# Tuning a minibinder against a Magnetospirillum metallo-beta-lactamase domain

The target is a metallo-beta-lactamase domain-containing protein from Magnetospirillum, and the sequence used may cover just one domain.

Target sequence: MLLNLVHLLPDPSGALICPKERLVAIADPCRDGDKPKTIGDVIKQVATVLRQRRPARVVWMGHALPTLVGATGTHKDDLIRLIDTTEWWWISDRTVPADLPGQAGTELKVGGLTLRVGPTSGRLPGEVNAGLSPQASYDGATYPCYVLDGRRLILPAFGPRPDGGCDVMSPPIQSLFRRPFQVLMLAGGRILTRPRPRLDGAKPATSGGGGRRLSLFGETEP

Its site is largely loop and rich in arginine, taking in R123, D149, R151, R178 to P180 and R196 to K203. Nearby are M1, L2, L5 and H7 at the N-terminus and K20 on a helix. The binder has 63 residues, forming two helices joined by a loop.

Starting binder: LKEILETLKRMMEALNRILDRIEDNDEPSKEEKDLDYDVMDILDVLSAMYEYFDFKYEEEERQ

All structures and outcomes here are computed, and none has been tested by experiment. Each candidate is built from, and compared with, the best design so far, called the parent sequence. Changes always refer to the binder.

## 1. Y37R and E51D

Predicted binding for the Y37R, E51D variant is weaker than for the parent sequence. Y37, on helix 2, rests against the target's P180, R198 and L199, while E51 only grazes its M1 and H7. The candidate has no reliable pose. Placing arginine among target arginines may be unfavorable, but the two changes cannot be separated.

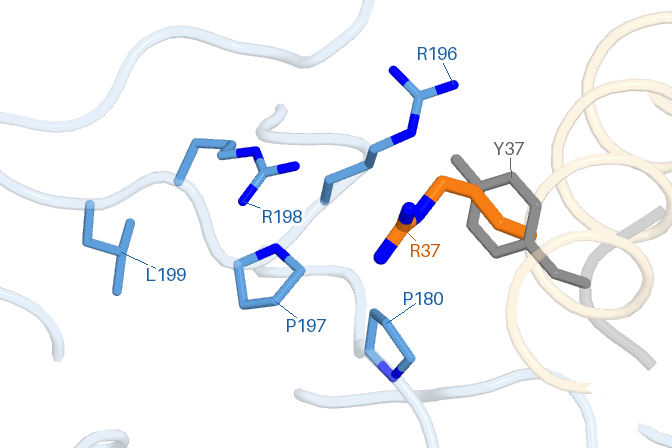
Y37R beside target P180 and R196 to L199, with the old side chain gray, the new one orange and target residues blue. Here and below, any dashes link polar atoms that lie close in one sampled model; the description keeps to bonds found in a majority of the models.

## 2. D24S and N25F

Relative to the parent sequence, D24S with N25F is predicted to bind worse. D24, at the end of helix 1, just reaches target R123, and the backbone of loop residue N25 hydrogen-bonds to target R178. No dependable placement emerges for the variant. Losing a negative charge near arginine could matter, as could replacing asparagine, which often suits turns.

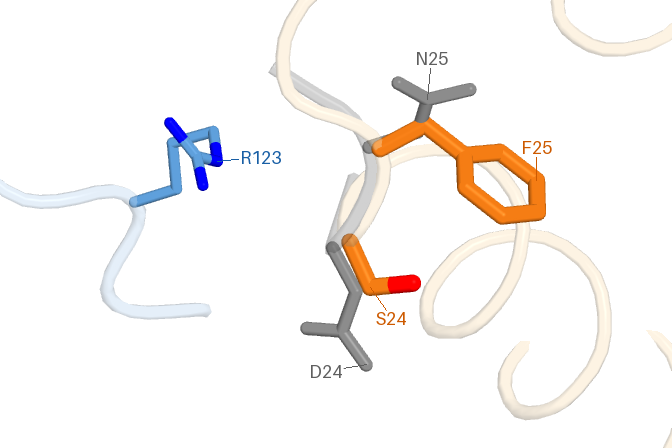
The D24S, N25F variant laid onto the parent's pose, near target R123.

## 3. E23L and D26L

For the E23L, D26L variant, we'd expect weaker binding than the parent's. E23 on helix 1 forms salt bridges with target R151 and R179, and D26 in the loop forms one with target R123. Leucine can replace none of these, and the pose becomes uncertain. Stripping both acids from this basic patch is a plausible cause, though neither is tested alone.

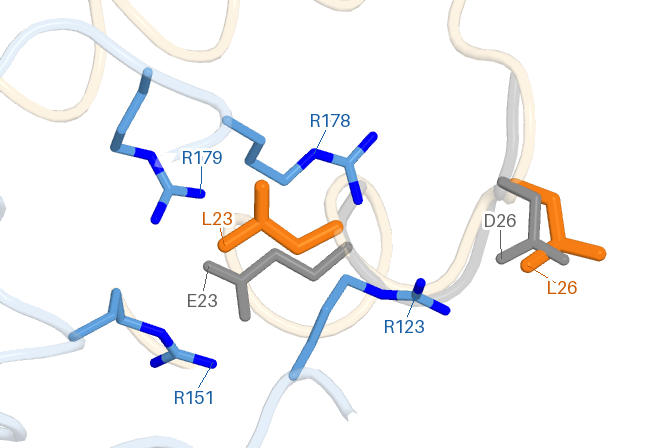
E23L and D26L on the parent's pose, with target R123, R151, R178 and R179.

## 4. Y37F

Were the binder to take on Y37F, the predicted result would be a loss of binding. Phenylalanine keeps the ring that lies against target P180, R198 and L199, yet the candidate cannot be placed with confidence. Only the hydroxyl is removed, which suggests that it matters, although the parent's contacts do not show why.

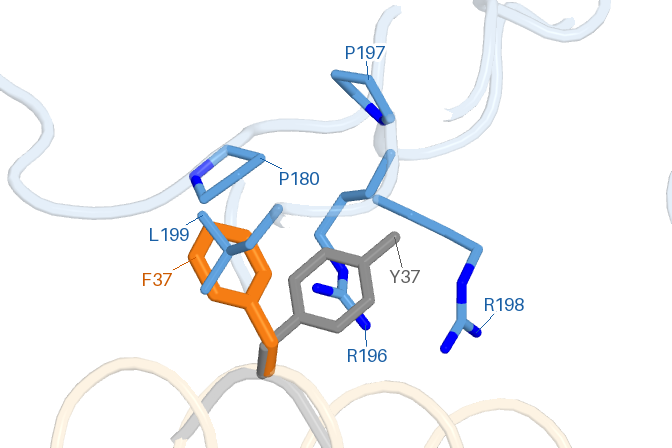
Y37F on the parent's pose, beside target P180 and R196 to L199.

## 5. M40D and A48V

Modelled binding for the M40D, A48V variant falls below that of the parent sequence. Both positions are on helix 2, where M40 nestles against target D149, R179 and R196, and A48 has no lasting contact. The variant's pose is unresolved. Aspartate might seem to suit the arginines, but it probably gives up methionine's packing and brings a like charge near D149. A48V may also contribute.

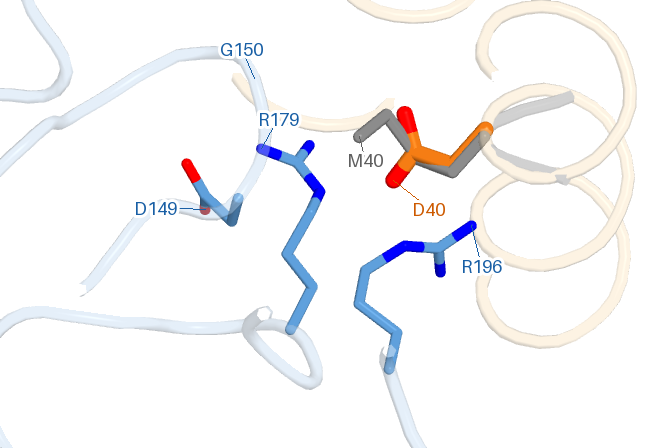
M40D on the parent's pose, among target D149, G150, R179 and R196.

## 6. M12I, L19A and E23A

Compared with the parent sequence, M12I, L19A and E23A together are predicted to bind better. All lie on helix 1. I12 packs against target L5 and A19 against target R179, where the old residues made only glancing contact. A23 gives up the glutamate's salt bridges, but keeps a backbone hydrogen bond to target R178 and packs against it.

The binder shifts. Its K9 takes over from N16 against target L5, N16 switches its hydrogen bonding from target R151 to R179, and D36 loses its salt bridge with R179. Smaller side chains may let the helix settle closer, though no single change can be credited. All three are carried forward.

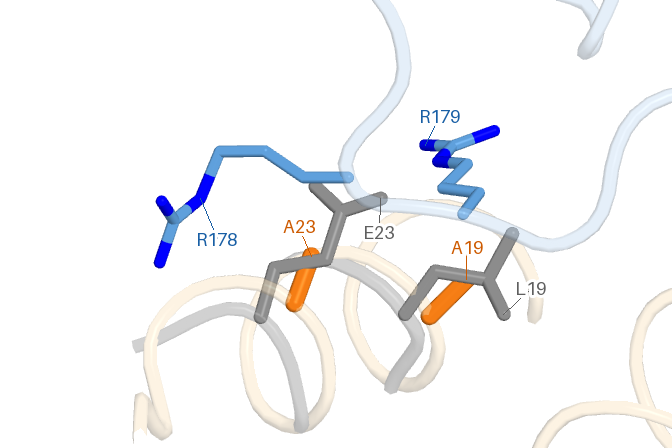
E23A and L19A beside target R178 and R179, with the old binder laid onto the new pose.

## 7. Y37D

With Y37D, we'd expect binding far weaker than the parent's. In the current pose, Y37 packs against target P180, R196, P197 and R198 and hydrogen-bonds to the backbone of P197 and L199. The aspartate variant has no trustworthy pose. Its charge complements the arginines, but it presumably lacks the surface and reach of tyrosine. Those hydrogen bonds also offer a possible reason for the Y37F result.

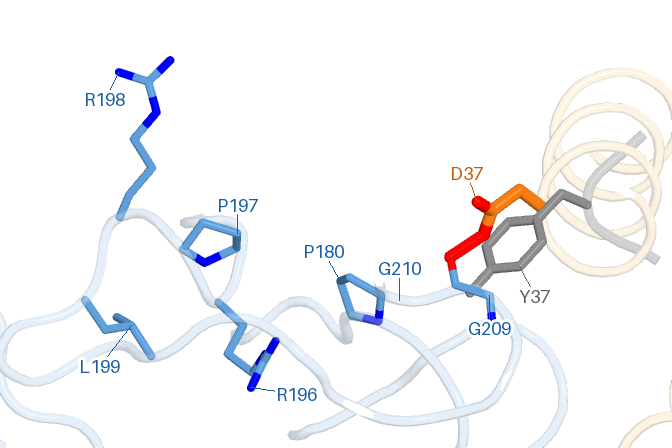
Y37D beside target P180, R196 to L199, G209 and G210.

## 8. D24N and Y50A

Introducing D24N and Y50A gives a large predicted loss of binding. D24 now forms a salt bridge with target R123, and Y50 on helix 2 leans on target L2. Asparagine removes the charge and alanine removes the ring, so each likely costs a contact. The model settles on no firm pose, and their shares remain unknown.

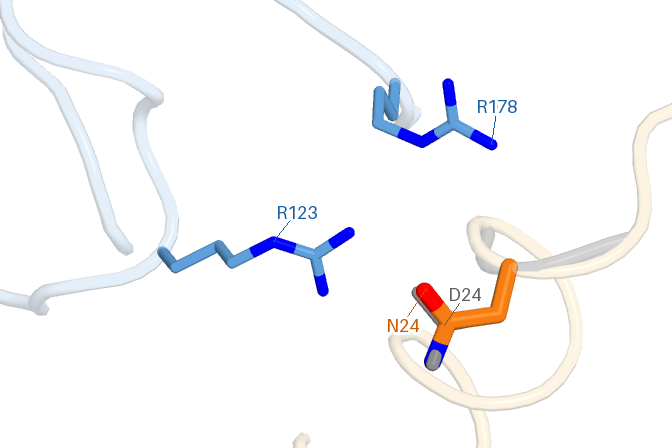
D24N on the parent's pose, near target R123 and R178.

## 9. N16E and Y37D

Computed binding for the N16E, Y37D variant is far below the parent's. N16 hydrogen-bonds to target R179 through both backbone and side chain, and Y37 holds the target loop around P197. The candidate lacks a credible pose. Since Y37D alone already causes a large predicted loss, this shows only that N16E does not rescue it.

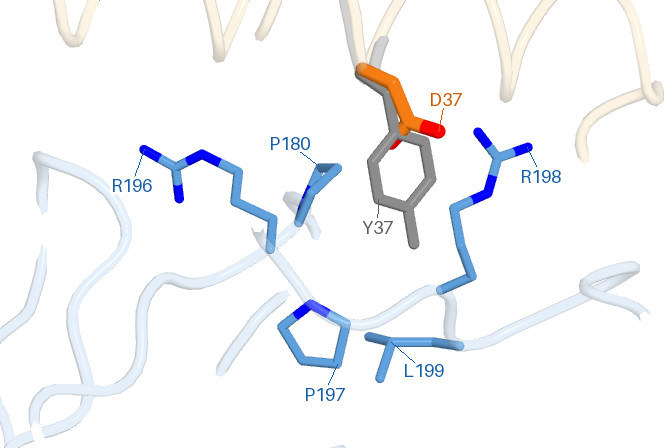
Y37D on the parent's pose, against target P180 and R196 to L199.

## 10. E51I

Relative to the parent sequence, E51I is predicted to bind better. E51 packs against target M1, L2 and H7, with hydrogen bonds to H7 and the M1 backbone. Isoleucine drops those bonds and packs against L2 and H7. The pose shifts, and binder E58 gains a salt bridge with target K20. A nonpolar side chain probably suits this fairly hydrophobic patch better than a partly buried charge. E51I is kept.

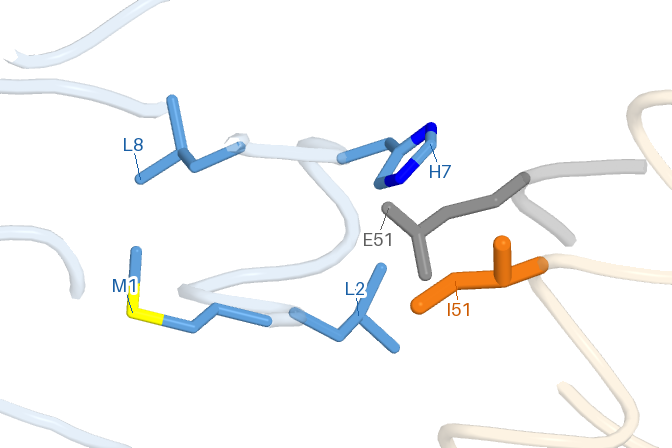
E51I beside target M1, L2, H7 and L8.

## 11. L5V and E27N

For the L5V, E27N variant, we'd expect stronger binding than the parent's. Neither binder position 5, on helix 1, nor position 27, in the loop, touches the target steadily before or after. The pose moves, but the contacts do not explain the gain. Both changes join the parent sequence.

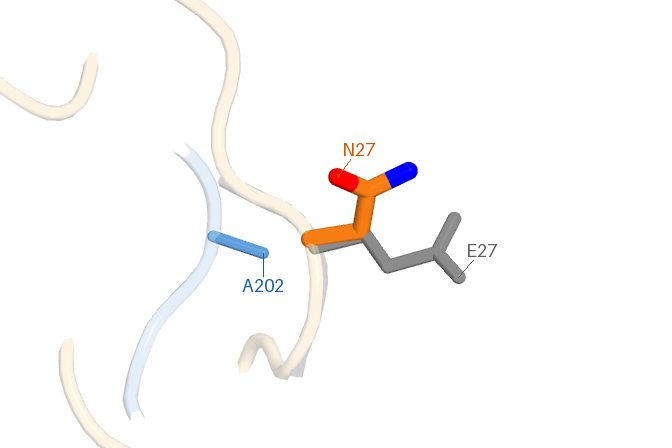
E27N near target A202, with the old binder laid onto the new pose.

## 12. N16E and A23Q

Were the binder to adopt N16E and A23Q, predicted binding would drop sharply. E16 turns a side-chain hydrogen bond with target R179 into a salt bridge. Q23 keeps alanine's contacts with target R178 and adds packing and a hydrogen bond to R179. However, the pose shifts and binder D20 no longer packs against target R151. The longer side chains may unseat helix 1, so added polar contacts are no guarantee of a better prediction.

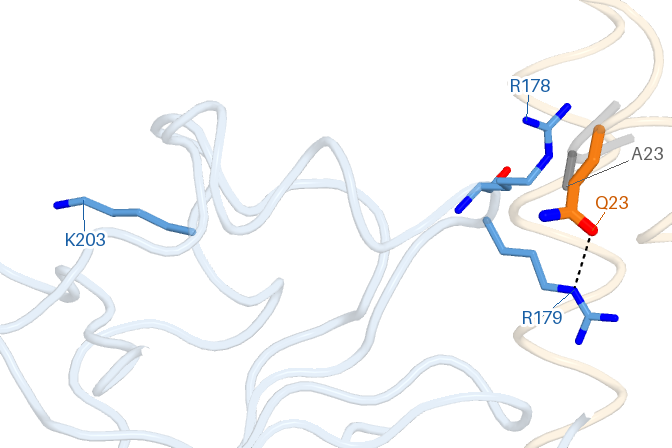
A23Q beside target R178, R179 and K203.

## 13. A19E, Y37Q and D54W

Predicted binding for the A19E, Y37Q, D54W variant is much weaker than for the parent sequence. The changes replace the small A19 against target R179, the tyrosine on the target's P197 loop, and D54 on helix 2, which pairs with target K20. No convincing pose results. Losing Y37 would fit the earlier candidates, but any of the three could contribute.

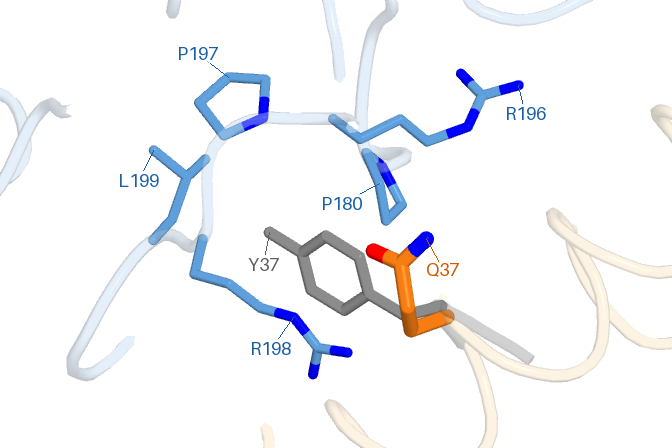
Y37Q on the parent's pose, beside target P180 and R196 to L199.

## 14. E13L and K33R

Against the parent sequence, E13L with K33R is expected to bind better. Position 13 on helix 1 only brushes target L5 with either side chain. On helix 2, K33 skims target D200 to A202, whereas R33 packs against D200 and hydrogen-bonds to the G201 backbone. Binder D41 also regains a salt bridge with target R196. Arginine's reach and extra hydrogen-bond donors are the likelier explanation, though it is not tested alone. Both changes are retained.

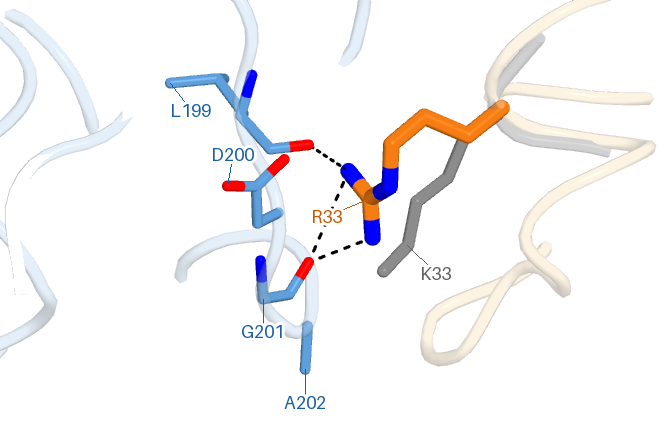
K33R beside target L199, D200, G201 and A202.

## 15. I22Y and I51V

For the I22Y, I51V variant, we'd expect much weaker binding than the parent's. The backbone of I22, on helix 1, hydrogen-bonds to target K203, while Y22 makes no stable contact. The shorter V51 keeps target H7 but loses L2. The pose shifts and binder L13 now packs against target L5, apparently too little to compensate. Either change could drive the loss.

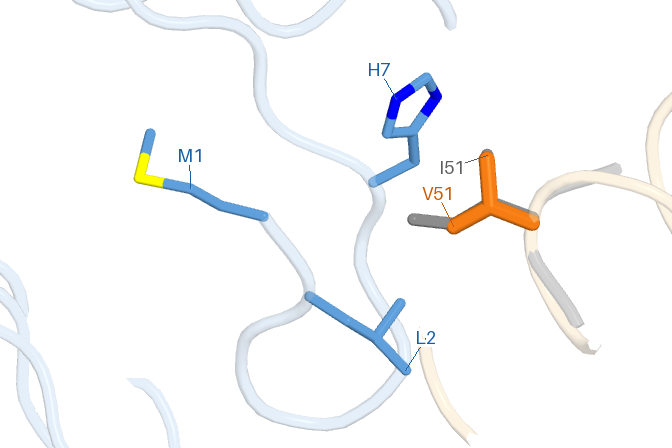
I51V beside target M1, L2 and H7.

## The final design

Candidate 14 is the best overall, with a confidently modelled interface and far better predicted binding than the start. It carries L5V, M12I, E13L, L19A, E23A, E27N, K33R and E51I.

Final binder: LKEIVETLKRMILALNRIADRIADNDNPSKEERDLDYDVMDILDVLSAMYIYFDFKYEEEERQ

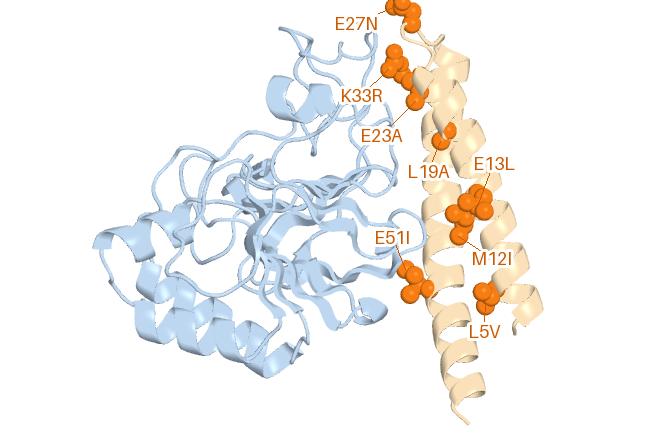
The final complex, with the target pale blue, the binder pale orange and side chains that differ from the start as orange spheres.

## What the target wants

The predictions most clearly favor tyrosine at binder position 37, with its ring against target P180 and R196 to R198 and its hydroxyl toward the backbone. Isoleucine at 51 is favored over glutamate against target L2 and H7. Evidence from combined changes supports small residues at 19 and 23, asparagine at 16, isoleucine at 22, arginine at 33, and bulky packing from M40 and Y50.

In the final model, binder acids meet the target's basic residues: D20 with R151 and R179, D24 with R123, D26 with R178, D36 with K203, D41 and D44 with R196, and E58 with K20. Most were never varied, so their individual worth is unknown.

The predictions argue against replacing Y37, even with phenylalanine, and against adding acids simply because arginines are near. Every candidate with a new acid at binder position 16, 19, 37 or 40 fares worse, suggesting that fit matters more than charge at those spots.